# Mutations in a minibinder against a Bradyrhizobium phosphopantetheine binding protein

Target sequence: MPNSATETAAAPHAVAVPDSPVNVIVRLLKHIAERLDDVGERVSLACGVASVELEVLESFDLGDDLNDRRKALGDDLLEIEIALHGLNEVVDLINELTS

Starting binder sequence: SETEAERKRRILRSVREELGPDSKVWKRIRRWVRENPGAPVEEVARAIHRIQGEALVEFREDLLEAARIGRLVQDDPASAAANIPRLERILGRL

Computed backbone of the complex, before any changes:
């Protein structure tokens, strides 16, 4: 026989919190990671346009600096993914302790 | 036989297409060009390169701050609510 008190106890406290602050942090980090990935790709493409024009005019190496910075940004996106993994574990623990 | 003005317009059009017309990086480049209307084409190209580089540095700083905030909340879930505005500000800069 299912225990309705257990199910009811979860609704206003554990189950019915649609935007817990930790879940909001997770969603914001996902958005930030997606925007940074998109921006890095677009900046990389736009960098080539400017570098080609400068190479024709007078300069050979302006694009290398931008490529280094773009690559560093891409490598560091892993830091957000690690944080997201850890936060998802926190969300899972909170849900387990309050069910 | 492309004039300097035509070359500047072509470069700016191509950069806008790659970054996207709603890109904040593009809008920073457009603002600089409006503030420097007599700049020769090589100065425009250098500004495009410099502004993109500055933006990448700023984005990397924002990325690392966002990751640090995520780890702080992981270590102290009660701090999550206080840190939401910080992440909202970072996202708004992107």
């Amino acid at each position: 026989m299912p225990n309705s008190a257990t199910e009811t106890a979860a609704a206003p406290h554990a189950v019915a919190v649609p935007d817990s602050p930790v879940n909001v942090i997770v969603r914001l980090l996902k958005h930030i990671a997606e925007r940074l990935d998109d921006v890095g790709e677009r900046v990389s493409l736009a960098c080539g346009v400017a570098s080609v024009e400068l190479e024709v005019l007078e300069s050979f190496d302006l694009g290398d600096d931008l490529n280094d910075r773009r690559k560093a940004l891409g490598d560091d996106l892993l830091e957000i993914e690690i944080a997201l993994h850890g936060l998802n574990e926190v969300v899972d623990l909170i849900n387990e302790l309050t069910s | 036989s492309e004039t300097e003005a035509e070359r500047k317009r072509r470069i700016l059009r191509s950069v806008r297409e790659e970054l996207g017309p709603d890109s904040k990086v593009w809008k920073r480049i457009r603002r600089w060009v409006r503030e420097n209307p007599g700049a020769p084409v090589e100065e425009v190209a250098r500004a495009i390169h410099r502004i993109q580089g500055e933006a990448l540095v700023e984005f990397r700083e924002d990325l690392l701050e966002a990751a640090r905030i995520g780890r702080l909340v992981q270590d102290d879930p009660a701090s999550a609510a206080a840190n939401i505005p910080r992440l909202e500000r970072i996202l708004g800069r992107l």

The site on the phosphopantetheine binding protein was helical and largely hydrophobic, with some charged side chains. Helix 1 of the 94-residue binder lay along target A46, V49 and E53. Helix 3 crossed target L36, V39 and V43 and reached R69 and D76, while helix 4 covered a nonpolar strip from target P21 to I32.

All structures and binding effects described here came from computation, not measurement. Each mutant was compared with the baseline, the best design up to that point.

## L63M, A80W and L91Q

Together, L63M, A80W and L91Q were computed to be strongly unfavorable. Binder L63, in helix 3, had rested against target L36, D76, L77 and I80. In helix 4, A80 had met target P21 and V22, and L91 target H31 and I32. The mutant could not be placed reliably. Crowding by tryptophan or burial of polar glutamine may have contributed, but neither was tested alone.

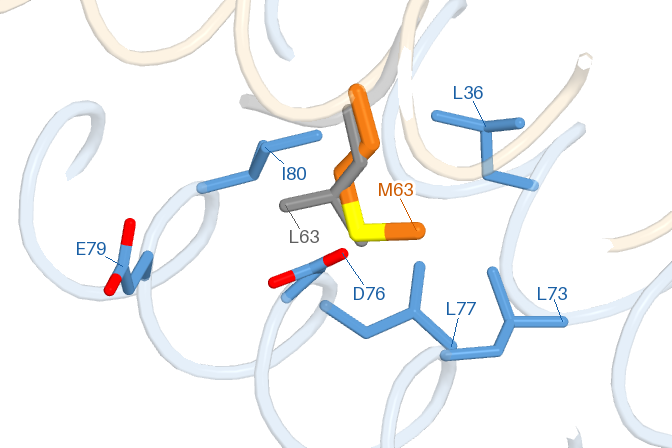
L63M, with the old side chain in gray, the new one in orange, and target residues including L36, D76, L77 and I80 in blue. The close-ups each come from a single predicted structure, whose polar contacts are dashed; a bond that most other predictions lack is treated as absent in the text.

## L56E

L56E, in helix 3, was computed to be unfavorable. The leucine had lain against target V43, R69 and R70, whereas glutamate formed a salt bridge with target R69. The new charge pair apparently did not repay the loss of nonpolar contact and the cost of stripping water from a carboxylate.

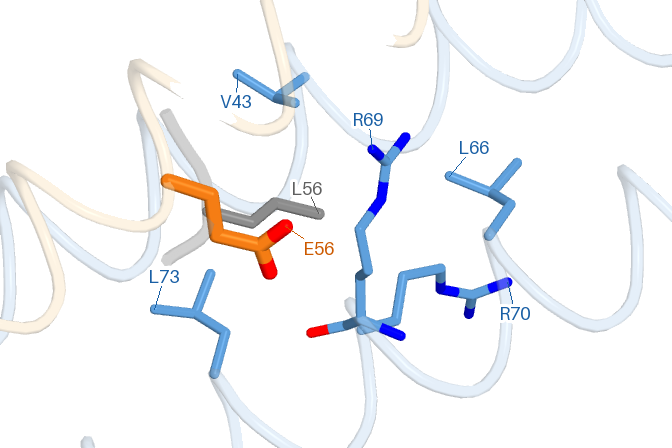
L56E beside target V43, L66, R69, R70 and L73.

## I48Y, R60Y and A81W

The computed effect of combining I48Y, R60Y and A81W was unfavorable. Binder position 48 stayed marginal to the interface, and position 81 stayed on target P21. Binder R60 lost its salt bridge to target D76, and in a shifted pose its replacement met target G86, L87 and V90. The larger rings may have fitted the original arrangement poorly, although their effects could not be separated.

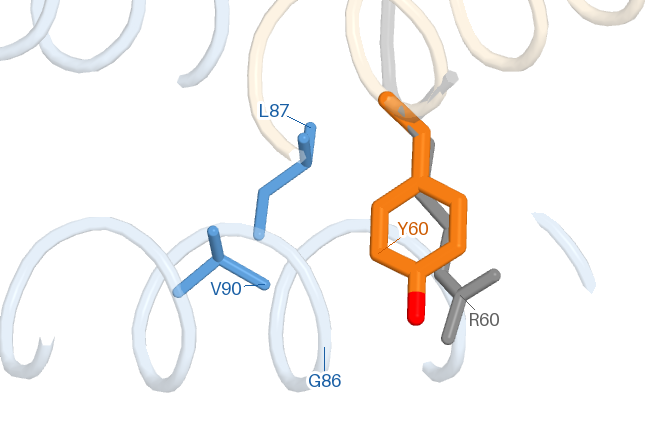
R60Y near target G86, L87 and V90, with the old binder laid onto the new pose.

## A66M

A66M, in helix 3, was computed to be roughly neutral and was not kept. Alanine had touched target I32, and the longer methionine also reached target L29 and L87. Elsewhere, binder E88 left target L28 and binder L94 left target I32, perhaps cancelling the gain.

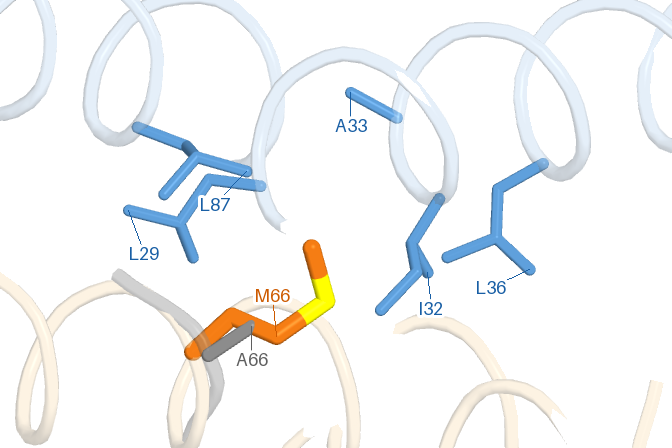
A66M among target L29, I32 and L87, with the old binder laid onto the new pose.

## L87D

The helix 4 mutation L87D was computed to be highly unfavorable. This binder leucine had nestled among target I25, L28, L29 and I32, and no dependable complex was predicted with aspartate. A short, charged side chain probably could neither fill that hydrophobic patch nor find a polar partner there.

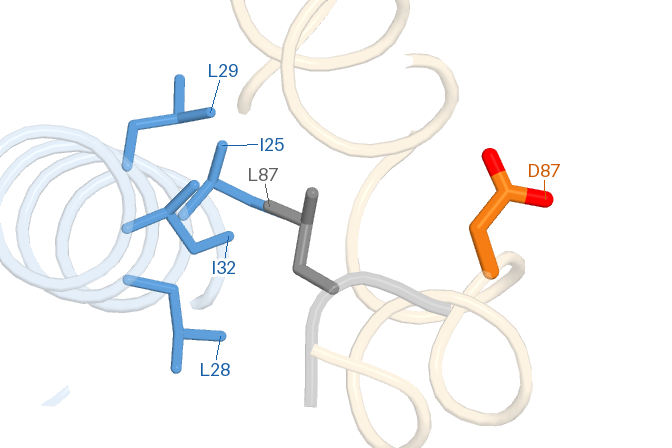
L87D facing target I25, L28, L29 and I32, with the mutant laid onto the earlier pose.

## Q52Y

For Q52Y, in helix 3, the computed effect was unfavorable. Glutamine had contacted target V43 and L66. Tyrosine met target V43, A46, C47 and I80 and hydrogen-bonded to the A46 backbone, while binder L63 lost touch with target I80. The ring may have disturbed neighboring packing, but the contacts gave no clear explanation.

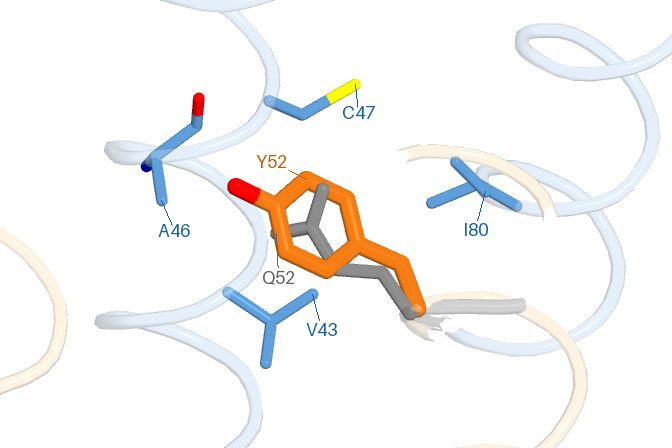
Q52Y beside target V43, A46, C47 and I80, with the old binder laid onto the new pose.

## R10M

R10M, in helix 1, was computed to be favorable, and this mutant became the baseline. Arginine had formed a salt bridge with target E53, whereas methionine made no lasting target contact. Meanwhile, binder H49 gained contact with target C47 and a hydrogen bond to target S51. The benefit may therefore have been indirect, arising from how helix 3 settled.

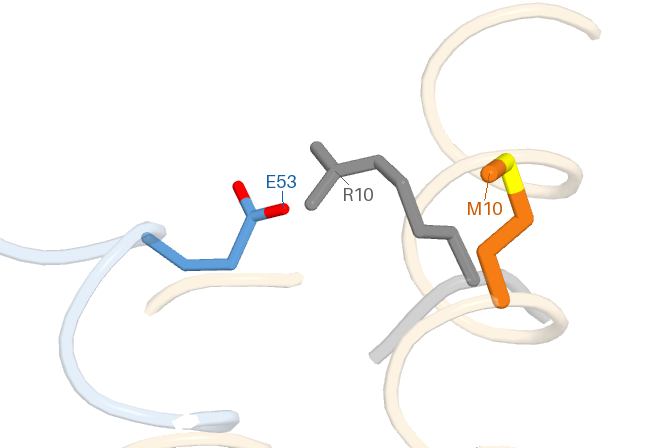
R10M near target E53.

## I84A

Made on the R10M baseline, I84A was computed to be unfavorable. The helix 4 isoleucine had covered target P21, V24 and I25, but alanine only grazed target V24, I25 and L28. Shortening the side chain probably left this nonpolar surface underfilled. The hydrogen bond from binder H49 to target S51 also disappeared.

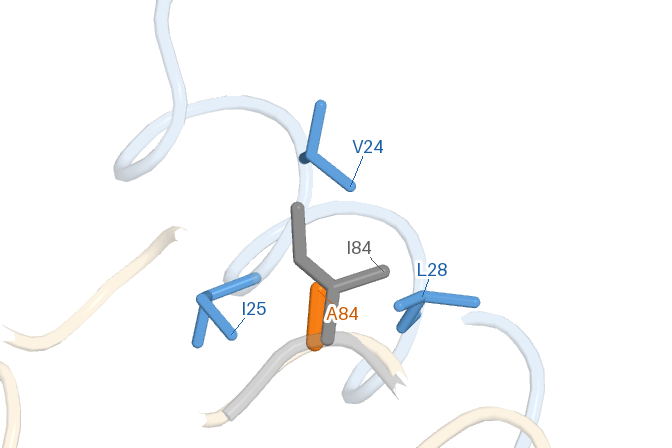
I84A opposite target V24, I25 and L28, with the old binder laid onto the new pose.

## E18K, H49R and R71K

The mutant carrying E18K, H49R and R71K was computed to be strongly unfavorable. Binder K18 kept the glutamate's contacts, but the pose shifted. Binder H49 had sat by target C47, A50 and S51, whereas R49 paired with target D76. Binder position 71 exchanged a salt bridge to target E79 for contact with target L97. The added positive charge may have encouraged a poorer arrangement.

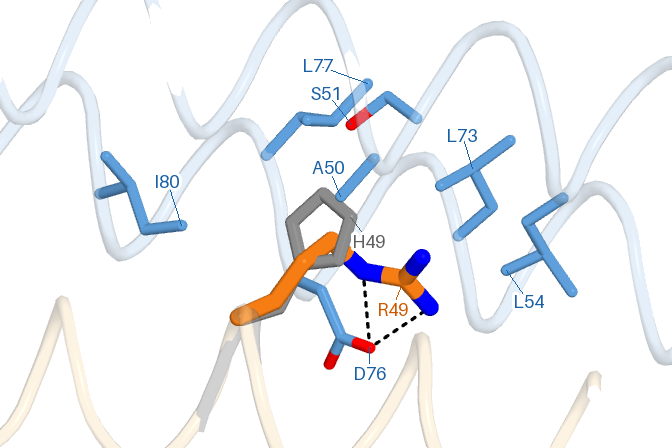
H49R with target A50, S51, D76 and I80, the old binder laid onto the new pose.

## V41I, L64F and L91I

Although all were hydrophobic exchanges, V41I, L64F and L91I were jointly computed to be unfavorable. In helix 3, position 41 lost contact with target E53, and position 64 moved from target D76 to A83. In helix 4, I91 retained target H31 and I32 and added L28. Binder I48 left target A50 and binder H49 lost its hydrogen bond to target S51, suggesting a less snug helix 3.

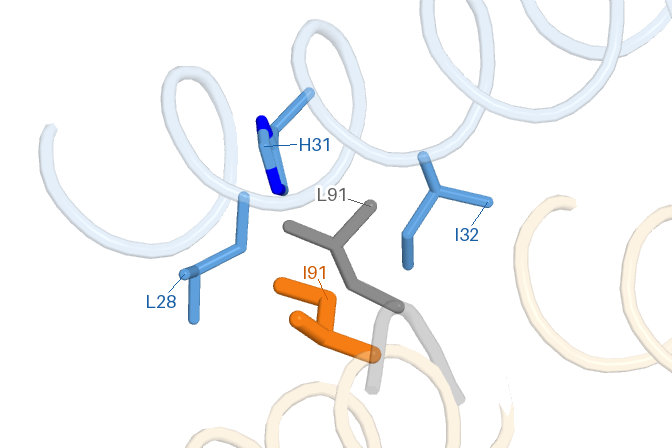
L91I against target L28, H31 and I32, with the old binder laid onto the new pose.

## E18D, L56M and L63F

A large unfavorable effect was computed for E18D, L56M and L63F. Binder D18 remained on target L45 and A46, and binder M56 on target V43 and R69. Binder F63 kept target L36 and I80 but lost the leucine's contacts with target L73, D76 and L77. A rigid ring may have been too bulky there, though the other mutations could also have been responsible.

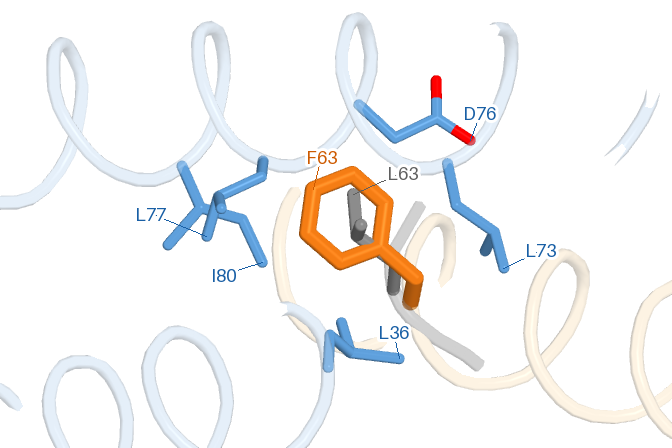
L63F among target L36, L73, D76, L77 and I80.

## H49K, N83H and L91A

H49K, N83H and L91A were computed to be markedly unfavorable as a set. Binder K49 preserved the hydrogen bond to target S51 and met R69, but gave up the histidine's packing against target C47, A50 and L62. Binder position 83 remained peripheral, and A91 kept target I32 while losing H31. Loss of the compact histidine ring was one plausible cause.

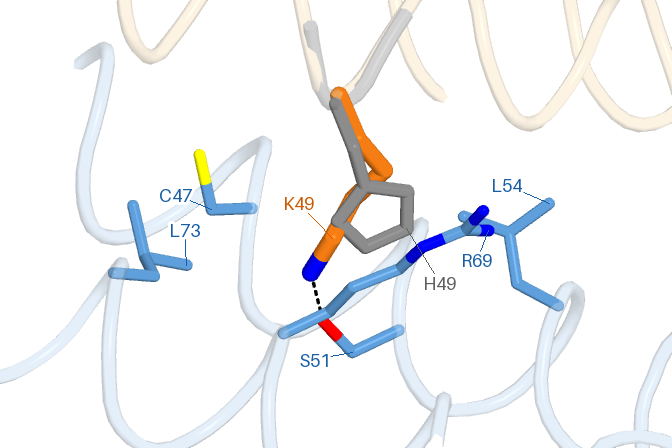
H49K near target C47, S51 and R69, with the old binder laid onto the new pose.

## F59I

On its own, F59I in helix 3 was computed to be unfavorable. Isoleucine kept the contacts with target L36 and V39 and added I80, but binder I48, L63 and L94 lost contact with target A50, I80 and I32, respectively. A β-branched side chain may have suited this surface less well than a flat ring.

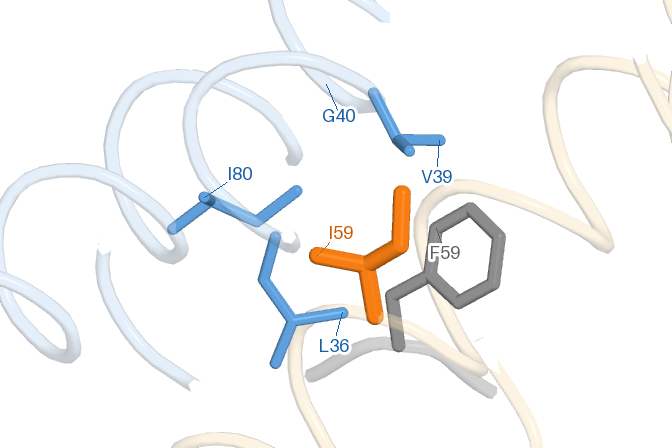
F59I beside target L36, V39 and I80, with the old binder laid onto the new pose.

## L63V, V73I and L91A

The combination of L63V, V73I and L91A was computed to be about neutral, so the R10M baseline stood. Binder V63 stayed on target L36 and otherwise turned to target A83 and L87. Binder I73 retained target I25, and A91 retained target I32. Smaller side chains thus seemed tolerable at binder positions 63 and 91, although opposing effects could have cancelled.

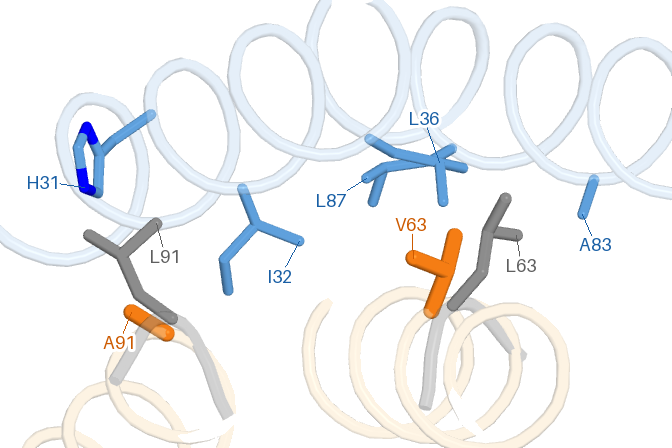
L63V and L91A with target H31, I32, L36, A83 and L87, the old binder laid onto the new pose.

## R60F

R60F, in helix 3, was computed to be very unfavorable. Arginine had lain along target A72 and L73 and formed a salt bridge with target D76. Phenylalanine instead met target I80 and A83 in a shifted pose, and helix 1 lost contacts with target R42, A46 and V49. As in the mutant containing R60Y, an aromatic ring here appeared to disturb the binder's placement.

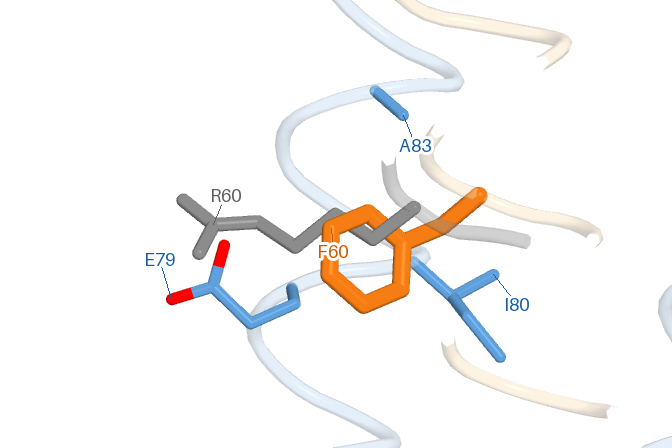
R60F near target E79, I80 and A83, with the old binder laid onto the new pose.

## M10R, I11L and L94I

Introduced together, M10R, I11L and L94I were computed to be favorable and were carried forward. Binder R10 regained its salt bridge with target E53. Binder L11 reached target V49 and A50 as well as E53, the isoleucine's partner. In the terminal loop, I94 kept target I32, R35 and L36 but lost a backbone hydrogen bond to R35. Since removing R10 had earlier helped, broader packing at binder position 11 was a plausible, though unisolated, source of the gain.

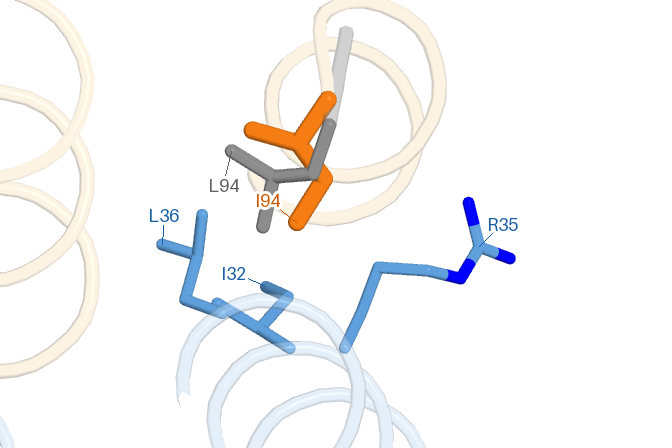
L94I beside target I32, R35 and L36, with the old binder laid onto the new pose.

## F59H

Against this new baseline, F59H was computed to be essentially neutral and was not retained. Histidine kept contact with target L36 but lost V39. Taken with F59I, this suggested that a flat ring mattered more than hydrophobicity alone at this helix 3 position.

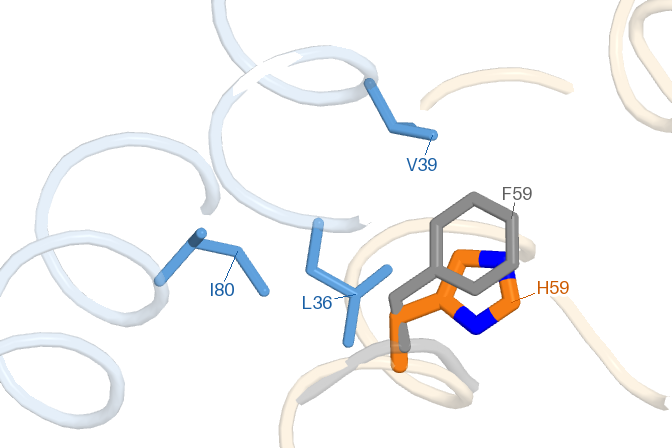
F59H with target L36, V39 and I80.

## L63G

L63G, in helix 3, was computed to be favorable and entered the baseline. Leucine had contacted target L36, I80, A83 and L84, whereas glycine merely brushed target L36, V90 and I94. Binder E42 gained a salt bridge with target R69, and binder H49 reached target I80. Binder R46 switched its salt bridge from target D65 to D76 and escaped the like charge of target R69. Glycine usually destabilizes helices, but removing the side chain may have let this one settle into better charge pairing.

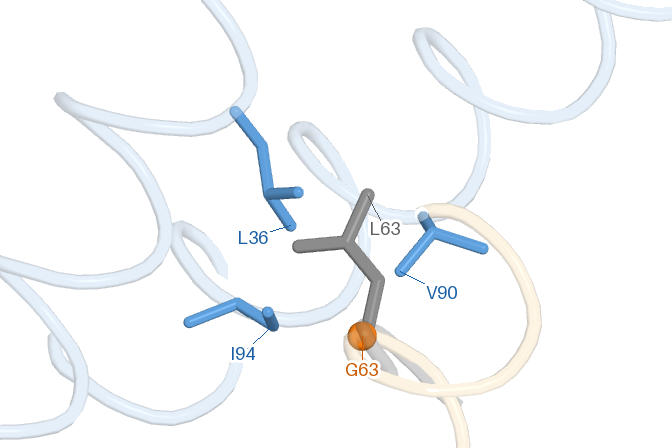
L63G near target L36, V90 and I94, with the old binder laid onto the new pose.

## The design with I11L, L63G and L94I

The best design overall differed from the start by I11L, L63G and L94I, with position 10 back at arginine. It was computed to be far more favorable than the start, and its interface was predicted with confidence.

Final binder sequence: SETEAERKRRLLRSVREELGPDSKVWKRIRRWVRENPGAPVEEVARAIHRIQGEALVEFREDGLEAARIGRLVQDDPASAAANIPRLERILGRI

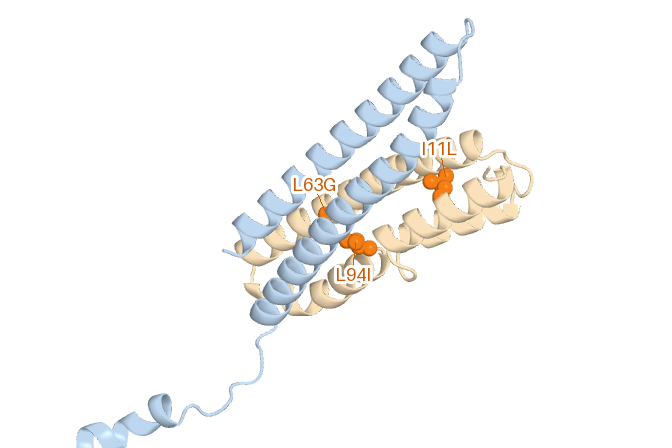
The final complex, with the target in pale blue, the binder in pale orange and the side chains that differ from the start as orange spheres.

## What the predictions favored

The predictions favored substantial aliphatic side chains at binder positions 84 and 87, over the target strip from P21 to I32, and leucine at binder position 56 against target V43. A flat ring suited binder position 59 beside target L36. The best design also placed binder L11 over target V49 and A50 and kept binder H49 hydrogen-bonded to target S51, although neither position was varied alone. Its salt bridges joined binder R7 and R10 to target E53, binder E42 to target R69, and binder R46 to target D76.

At binder position 63, the predictions preferred glycine to leucine, despite its sparse contacts. They argued against acidic residues at binder positions 56 and 87, truncation at 84, isoleucine at 59, and aromatic rings at 52 and 60, even where the replacement made new contacts.